# Substitutions in a nanobody against a redoxin domain-containing protein

A phenylalanine on a helix marked the site on the target, a redoxin domain-containing protein from Bacillota. The starting nanobody laid its CDR3 loop against this ring.

Target sequence: MMLKVGDKLPRFELNDQNENIVSSDQFEGKKLLLSWHPLGFTSVCTDQMRDLAKNYEEITAKGYVPLGFSVDTQPAKFVWANSIGIDYDEIKLLSDFNPFGAYAKELGIFSEDIGASERVNILVDENGVVTWIKVYEKSEYPDFDEVLANL

Starting binder: DVQLVESGGGSVQAGGSLRLSCAASGRLSDFNALAWFRQAPGKEREFVVAIDLKYRRSSYADSVKGRFTISVDNAKDTVYLQMNSLKPEDTAVYYCAAVERNSSGPVRQLYWGLGTQVTVSS

A model of the two together, with the target as the first chain:
Amino acid sequence: MMLKVGDKLPRFELNDQNENIVSSDQFEGKKLLLSWHPLGFTSVCTDQMRDLAKNYEEITAKGYVPLGFSVDTQPAKFVWANSIGIDYDEIKLLSDFNPFGAYAKELGIFSEDIGASERVNILVDENGVVTWIKVYEKSEYPDFDEVLANL
Amino acid sequence: DVQLVESGGGSVQAGGSLRLSCAASGRLSDFNALAWFRQAPGKEREFVVAIDLKYRRSSYADSVKGRFTISVDNAKDTVYLQMNSLKPEDTAVYYCAAVERNSSGPVRQLYWGLGTQVTVSS
């Protein structure tokens, strides 16, 4: 079933765009902003990830680590991050490709119809508990001011 | 050490086709992905298409989806971009770029070719 407010976030261990392993264990005691998009390289997905970068200072000042997620392969994420100006030192883009969509399926946000995750923003507190979730329509550009209001 | 050489550019009437090639100086197996970018005069370089070389998954910019096709010839260590139904707005210098499989630095970099000019007249 789908992840909901009050749930403990399941552990993840995924490659980022630079082929480094990123594990949820690395963020023990930290808050997380998990920003999921269906597939990279589209305009909505690009704007969504650029909003993370644009607001990086405010997000981190409130104690959150921002992370982007999708089923795109690790090398595709590297090309994409470079093309849209994502600074690796600020925003990690995590690949849920292998096993395909496994983490998205565990969270209940994988769409069989499109073969990718739904578009979802998730806030997690320092105890690993989900405090806020917003699911968007596939083509909906998320209102990032709403995300910031809930930090 | 990594060298990428684009070819196949030229001039064509709107609605026409061109096929670009990107030949690697080494083996394609030395890369995780290849991509095409383009830059029109006075504009920023923009993404066109990328292909993951292990899984052969392709990602296209919205503006070219359905008209452009990326393909791989491992025997020739070459990646192709077939461009159909060309429009004047496709006029640009097209660049091949690659993601190296074995990075020796703390942050990976794209390796860039020198580019090939594509001109589409109305």

Numbering is sequential along each chain and follows no antibody scheme. All structures and binding effects were computed rather than measured, and may be mistaken.

The ring was target Phe78, which shared its helix with Pro75 and Val79. The binder's CDR1 touched Pro75, its framework covered Val79, and its CDR2 met target Phe41, Thr73 and Phe97. CDR3 also reached a polar stretch of the target, Gln17 to Asn20.

## 1. Val107→Arg

Val107→Arg on the binder: predicted binding rose sharply over the starting design. In CDR3, valine had only grazed target Asn18 and Tyr88, and arginine found no lasting partner. Neighbouring binder Arg108 gained a hydrogen bond to the backbone of target Gln17, so the benefit may have been indirect. This variant became the running best.

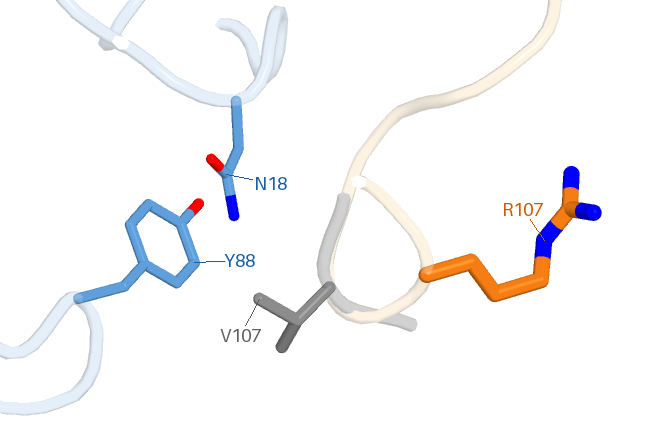
Val107→Arg near target Asn18 and Tyr88, with the old side chain gray, the new one orange and target residues blue. Dashes in these pictures mark polar contacts in a single prediction; only those that persist from model to model count as bonds in the text.

## 2. Tyr55→Leu/Gly105→Ser

When Tyr55→Leu/Gly105→Ser was modeled, the complex was strongly destabilized, and the binder could not be placed reliably. Binder Tyr55 had rested on target Phe97, while Gly105 had brushed target Asn18 and Asn20. Losing either an aromatic contact or glycine's flexibility could have been responsible.

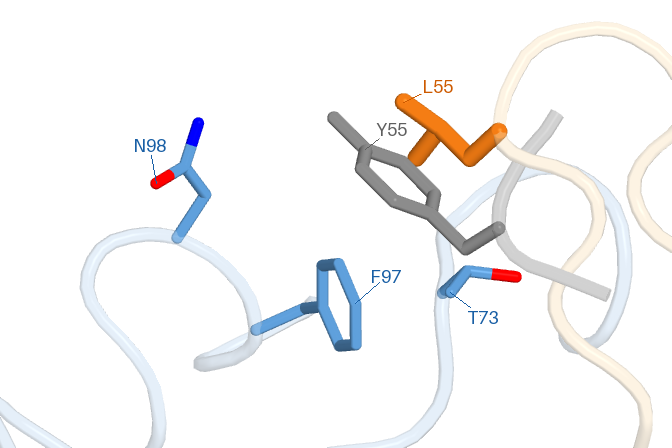
Tyr55→Leu with target Thr73, Phe97 and Asn98.

## 3. Ala33→Leu/Pro106→Lys/Arg108→Phe/Gln109→Leu

Once Ala33→Leu/Pro106→Lys/Arg108→Phe/Gln109→Leu was made, the binder was predicted to grip more tightly than the running best. In CDR1, Leu33 extended alanine's contact with target Pro75 to Ala76 and Val79. In CDR3, the Lys106 backbone hydrogen-bonded to target Asn20, while position 109 stayed marginal.

Binder Phe108 gave up arginine's salt bridge to target Glu19 and hydrogen bonds to Gln17 and Gln74. Instead it lay across Gln17, Asn18, Glu19, Pro75 and Phe78, its backbone bonding to Asn18. Broader packing plausibly outweighed the lost polar bonds, though no substitution was isolated. All four were carried forward.

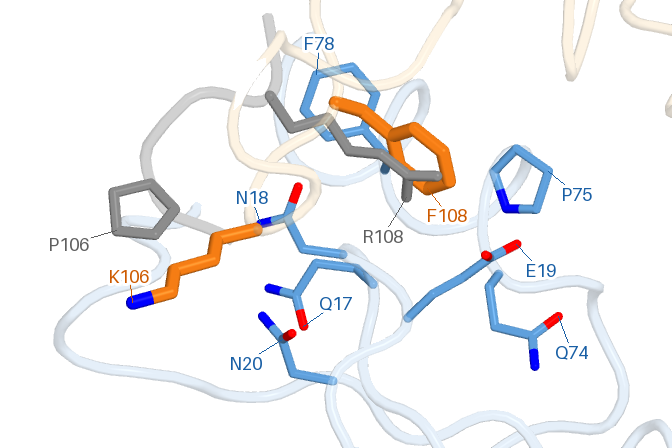
Arg108→Phe and Pro106→Lys with target Gln17 to Asn20, Gln74, Pro75 and Phe78.

## 4. Leu34→Val/Arg57→Val

Leu34→Val/Arg57→Val left the binder, by prediction, holding the target more tightly. Binder position 34 had no stable target contact before or after. In CDR2, Val57 kept arginine's contact with target Phe97 but not Phe100, and a compact nonpolar group may have suited that aromatic surface. Binder Arg101 also gained a hydrogen bond to the target Asn18 backbone. Both substitutions joined the running best.

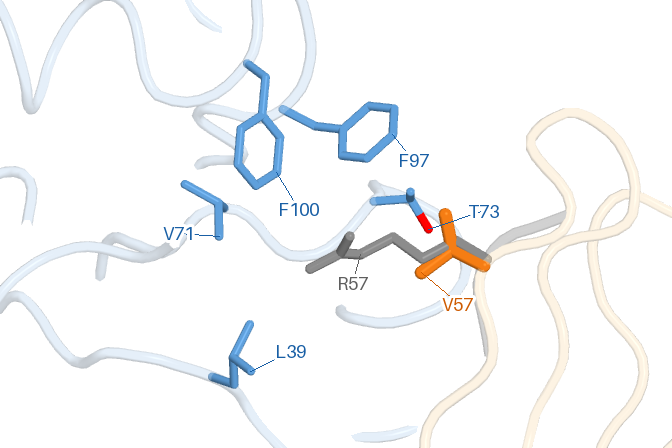
Arg57→Val with target Thr73, Phe97 and Phe100.

## 5. Leu33→Tyr/Val57→Leu

Leu33→Tyr/Val57→Leu on the binder: computed binding fell below the running best. The larger side chains kept the same target partners, Pro75, Ala76 and Val79 for Tyr33 and Phe97 for Leu57. Target Phe41 lost binder Ser59 and gained Phe37. The contacts did not clearly explain the decline.

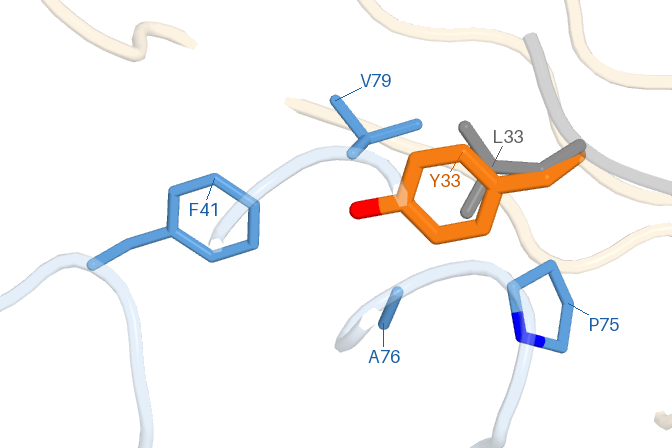
Leu33→Tyr with target Phe41, Pro75, Ala76 and Val79.

## 6. Asn32→Ser/Arg101→Lys

When Asn32→Ser/Arg101→Lys was modeled, the stability of the complex was essentially unaffected. Binder Ser32 still touched target Pro75. Lys101 reproduced arginine's salt bridge with target Glu19 and its bond to the Asn18 backbone, suggesting that either long, positive side chain could serve. The running best was kept.

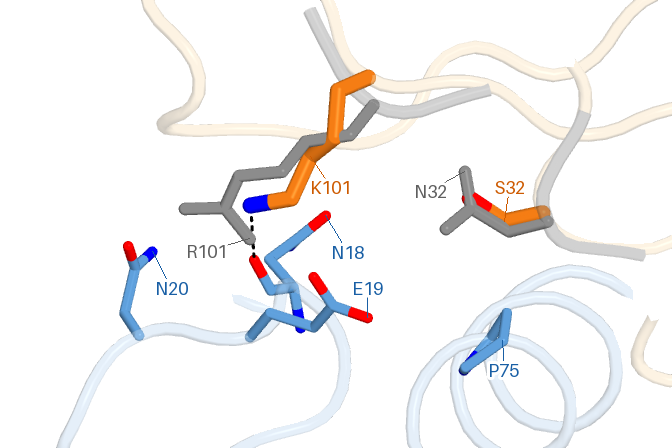
Arg101→Lys and Asn32→Ser with target Asn18, Glu19, Asn20 and Pro75.

## 7. Val99→Ala

With Val99→Ala made, the binder was expected to grip about as tightly as the running best. This CDR3 position lost target Val79 but still met Phe78, so its Val79 contact appeared dispensable. The substitution was not retained.

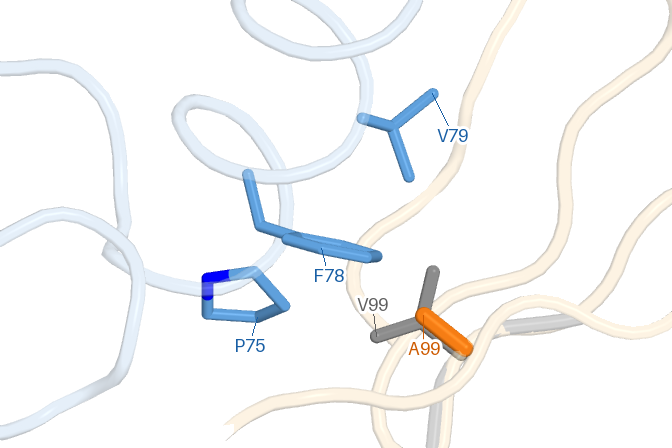
Val99→Ala with target Pro75, Phe78 and Val79.

## 8. Tyr55→His/Val99→Tyr/Arg101→Asn/Phe108→Arg

Tyr55→His/Val99→Tyr/Arg101→Asn/Phe108→Arg was predicted to leave the binder far less tightly bound. Binder Arg108 touched only target Asn18 and Phe78, and Asn101 offered target Glu19 a hydrogen bond in place of a salt bridge. Binder Arg107 lost a salt bridge to target Asp89 that was present in the running best. New contacts, including Tyr99 with target Gln74 and His55 with target Thr73, apparently could not offset these CDR3 losses.

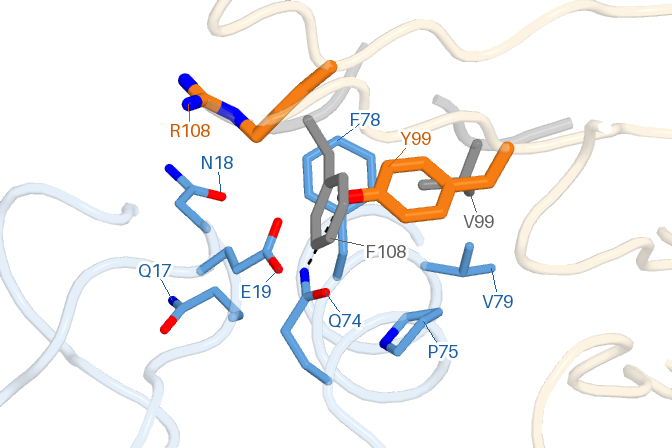
Phe108→Arg and Val99→Tyr with target Asn18, Glu19, Gln74, Phe78 and Val79.

## 9. Ser59→Val/Arg101→Asn/Phe108→Tyr/Leu109→Tyr

Ser59→Val/Arg101→Asn/Phe108→Tyr/Leu109→Tyr on the binder: predicted binding dropped far below the running best. Binder Tyr108 preserved the ring's packing and added a hydrogen bond to target Glu19, while positions 59 and 109 kept their partners. However, the salt bridges from binder positions 101 and 107 to target Glu19 and Asp89 again disappeared. Lost charge pairing was a plausible cause, though not an isolated one.

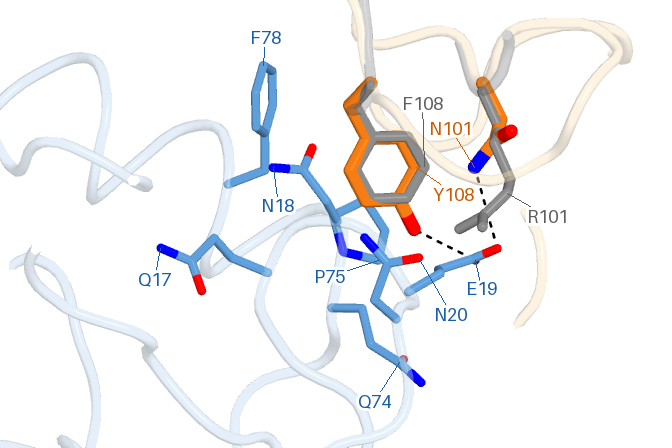
Phe108→Tyr and Arg101→Asn with target Gln17 to Asn20, Pro75 and Phe78.

## 10. Leu33→Val/Lys106→Ser

When Leu33→Val/Lys106→Ser was modeled, the complex was greatly destabilized. The shorter Val33 no longer reached target Ala76, and Ser106 lost the backbone bond to target Asn20. Binder Arg101 and Arg107 also let go of target Asn18, so changes at both the helix and the polar stretch may have contributed.

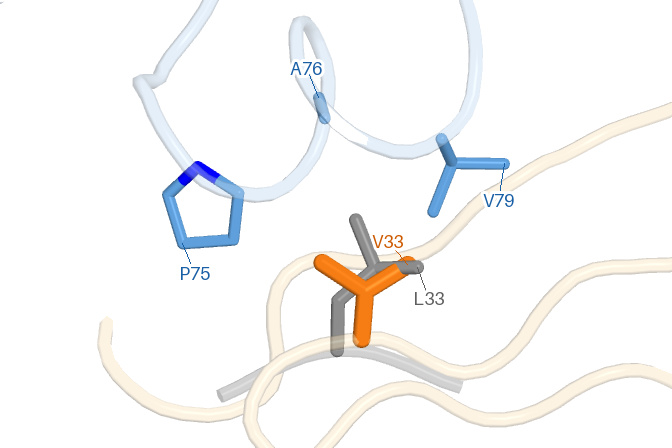
Leu33→Val with target Pro75, Ala76 and Val79.

## 11. Lys106→Arg/Phe108→Gln

Once Lys106→Arg/Phe108→Gln was made, the computed grip was looser than that of the running best. Binder Gln108 hydrogen-bonded to target Gln74 but packed against Phe78 alone. Arg106 lost the backbone bond to target Asn20, so keeping a positive charge did not guarantee that contact.

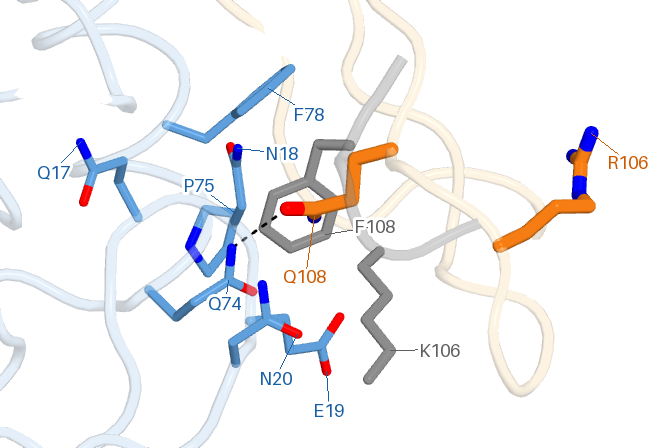
Phe108→Gln and Lys106→Arg with target Gln17 to Asn20, Gln74 and Phe78.

## 12. Leu33→Arg/Ser59→Tyr/Arg101→Leu/Phe108→Ser

Leu33→Arg/Ser59→Tyr/Arg101→Leu/Phe108→Ser left the binder with a much weaker predicted hold. No trustworthy arrangement of the complex emerged. Judging from the earlier contacts, the variant put a charge against a nonpolar face of the target helix, added bulk beside target Phe41, and removed both the positive partner of target Glu19 and the ring at binder position 108.

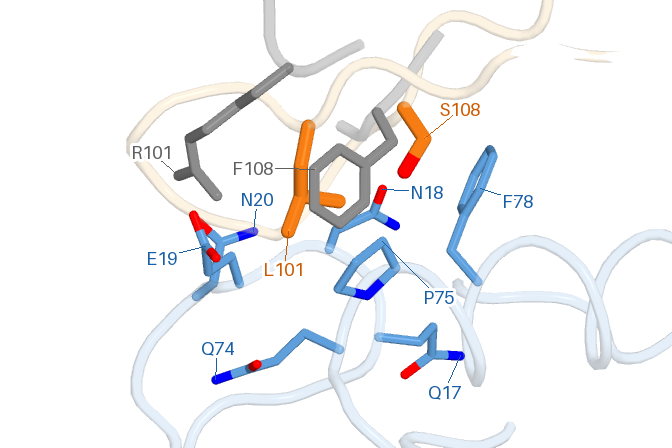
Phe108→Ser and Arg101→Leu, with the variant laid onto the earlier design's pose, near target Asn18, Glu19 and Phe78.

## 13. Phe108→Leu

Phe108→Leu on the binder: predicted binding was down against the running best. Leucine reached only target Asn18 and Phe78, and the hydrogen bonds from binder positions 101, 106 and 108 to target Asn18 and Asn20 vanished. Hydrophobicity alone seemed insufficient, and the broad, flat ring probably helped seat the surrounding loop.

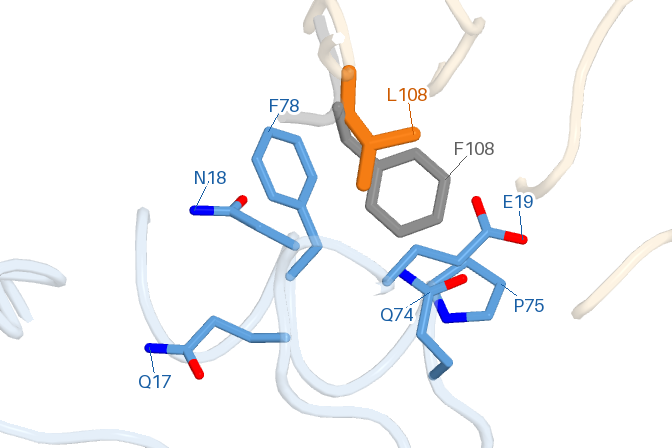
Phe108→Leu with target Gln17, Asn18, Glu19, Gln74, Pro75 and Phe78.

## 14. Leu33→Thr

When Leu33→Thr was modeled, the complex was severely destabilized, with no dependable placement of the binder. Leucine had covered target Pro75, Ala76 and Val79. Since the smaller alanine had supported a complex earlier, threonine's hydroxyl or its branching next to the backbone was a likelier cause than short reach alone.

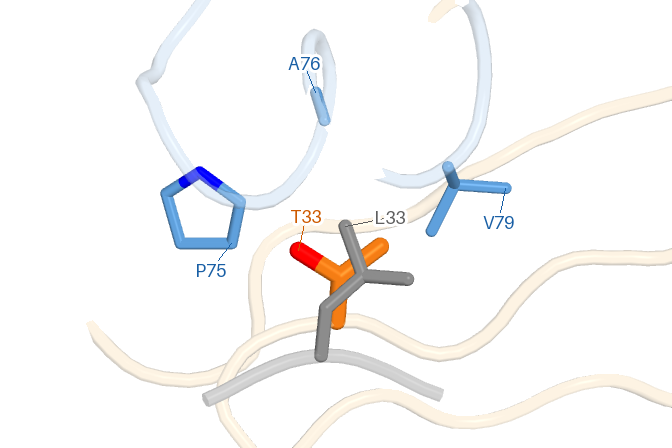
Leu33→Thr with target Pro75, Ala76 and Val79.

## 15. Asp52→Gly/Val99→Ser/Arg101→Lys/Leu109→Ile

With Asp52→Gly/Val99→Ser/Arg101→Lys/Leu109→Ile made, the binder was expected to grip far more loosely than the running best. Gly52 lost aspartate's hydrogen bond and packing with target Thr73, and the binder shifted. Ser99 lost target Val79, Lys101 made no salt bridge to target Glu19, and Ile109 stayed peripheral. Because Lys101 and a small residue at 99 had each been tolerated, suspicion fell on Gly52, although it was never tested alone.

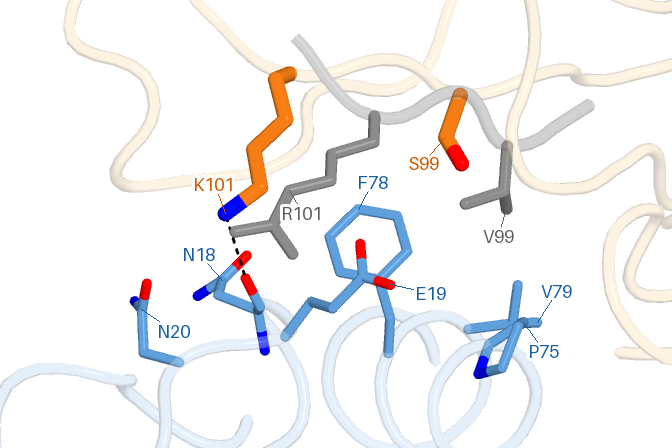
Arg101→Lys and Val99→Ser with target Asn18, Glu19, Phe78 and Val79.

## The overall best and what the target favored

Variant 4 was the overall best, with a confidently modeled interface and far better predicted binding than the start. It carried Ala33→Leu/Leu34→Val/Arg57→Val/Pro106→Lys/Val107→Arg/Arg108→Phe/Gln109→Leu.

Final binder: DVQLVESGGGSVQAGGSLRLSCAASGRLSDFNLVAWFRQAPGKEREFVVAIDLKYRVSSYADSVKGRFTISVDNAKDTVYLQMNSLKPEDTAVYYCAAVERNSSGKRFLLYWGLGTQVTVSS

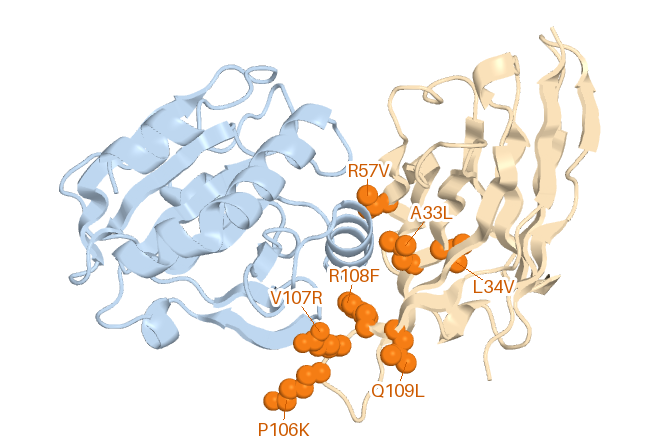
The whole final complex, with the target pale blue, the binder pale orange and side chains that differ from the start as orange spheres.

The predictions favored leucine at binder position 33, against target Pro75, Ala76 and Val79, and phenylalanine at 108, spanning the helix and the polar stretch. They also favored arginine at 107, which ended up paired with target Asp89, a positive side chain at 101 for target Glu19, and Lys106 with its backbone bonded to target Asn20. In CDR2, the preferred design held Asp52 on target Thr73, and Tyr55 and Val57 on target Phe97. Binder positions 32 and 99 tolerated serine and alanine, respectively.

Single substitutions argued directly against threonine at 33 and leucine at 108. Less certainly, since the evidence came from combined changes, the predictions favored avoiding valine, tyrosine or arginine at 33, polar side chains at 108, neutral ones at 101, and the removal of binder Asp52 or Tyr55.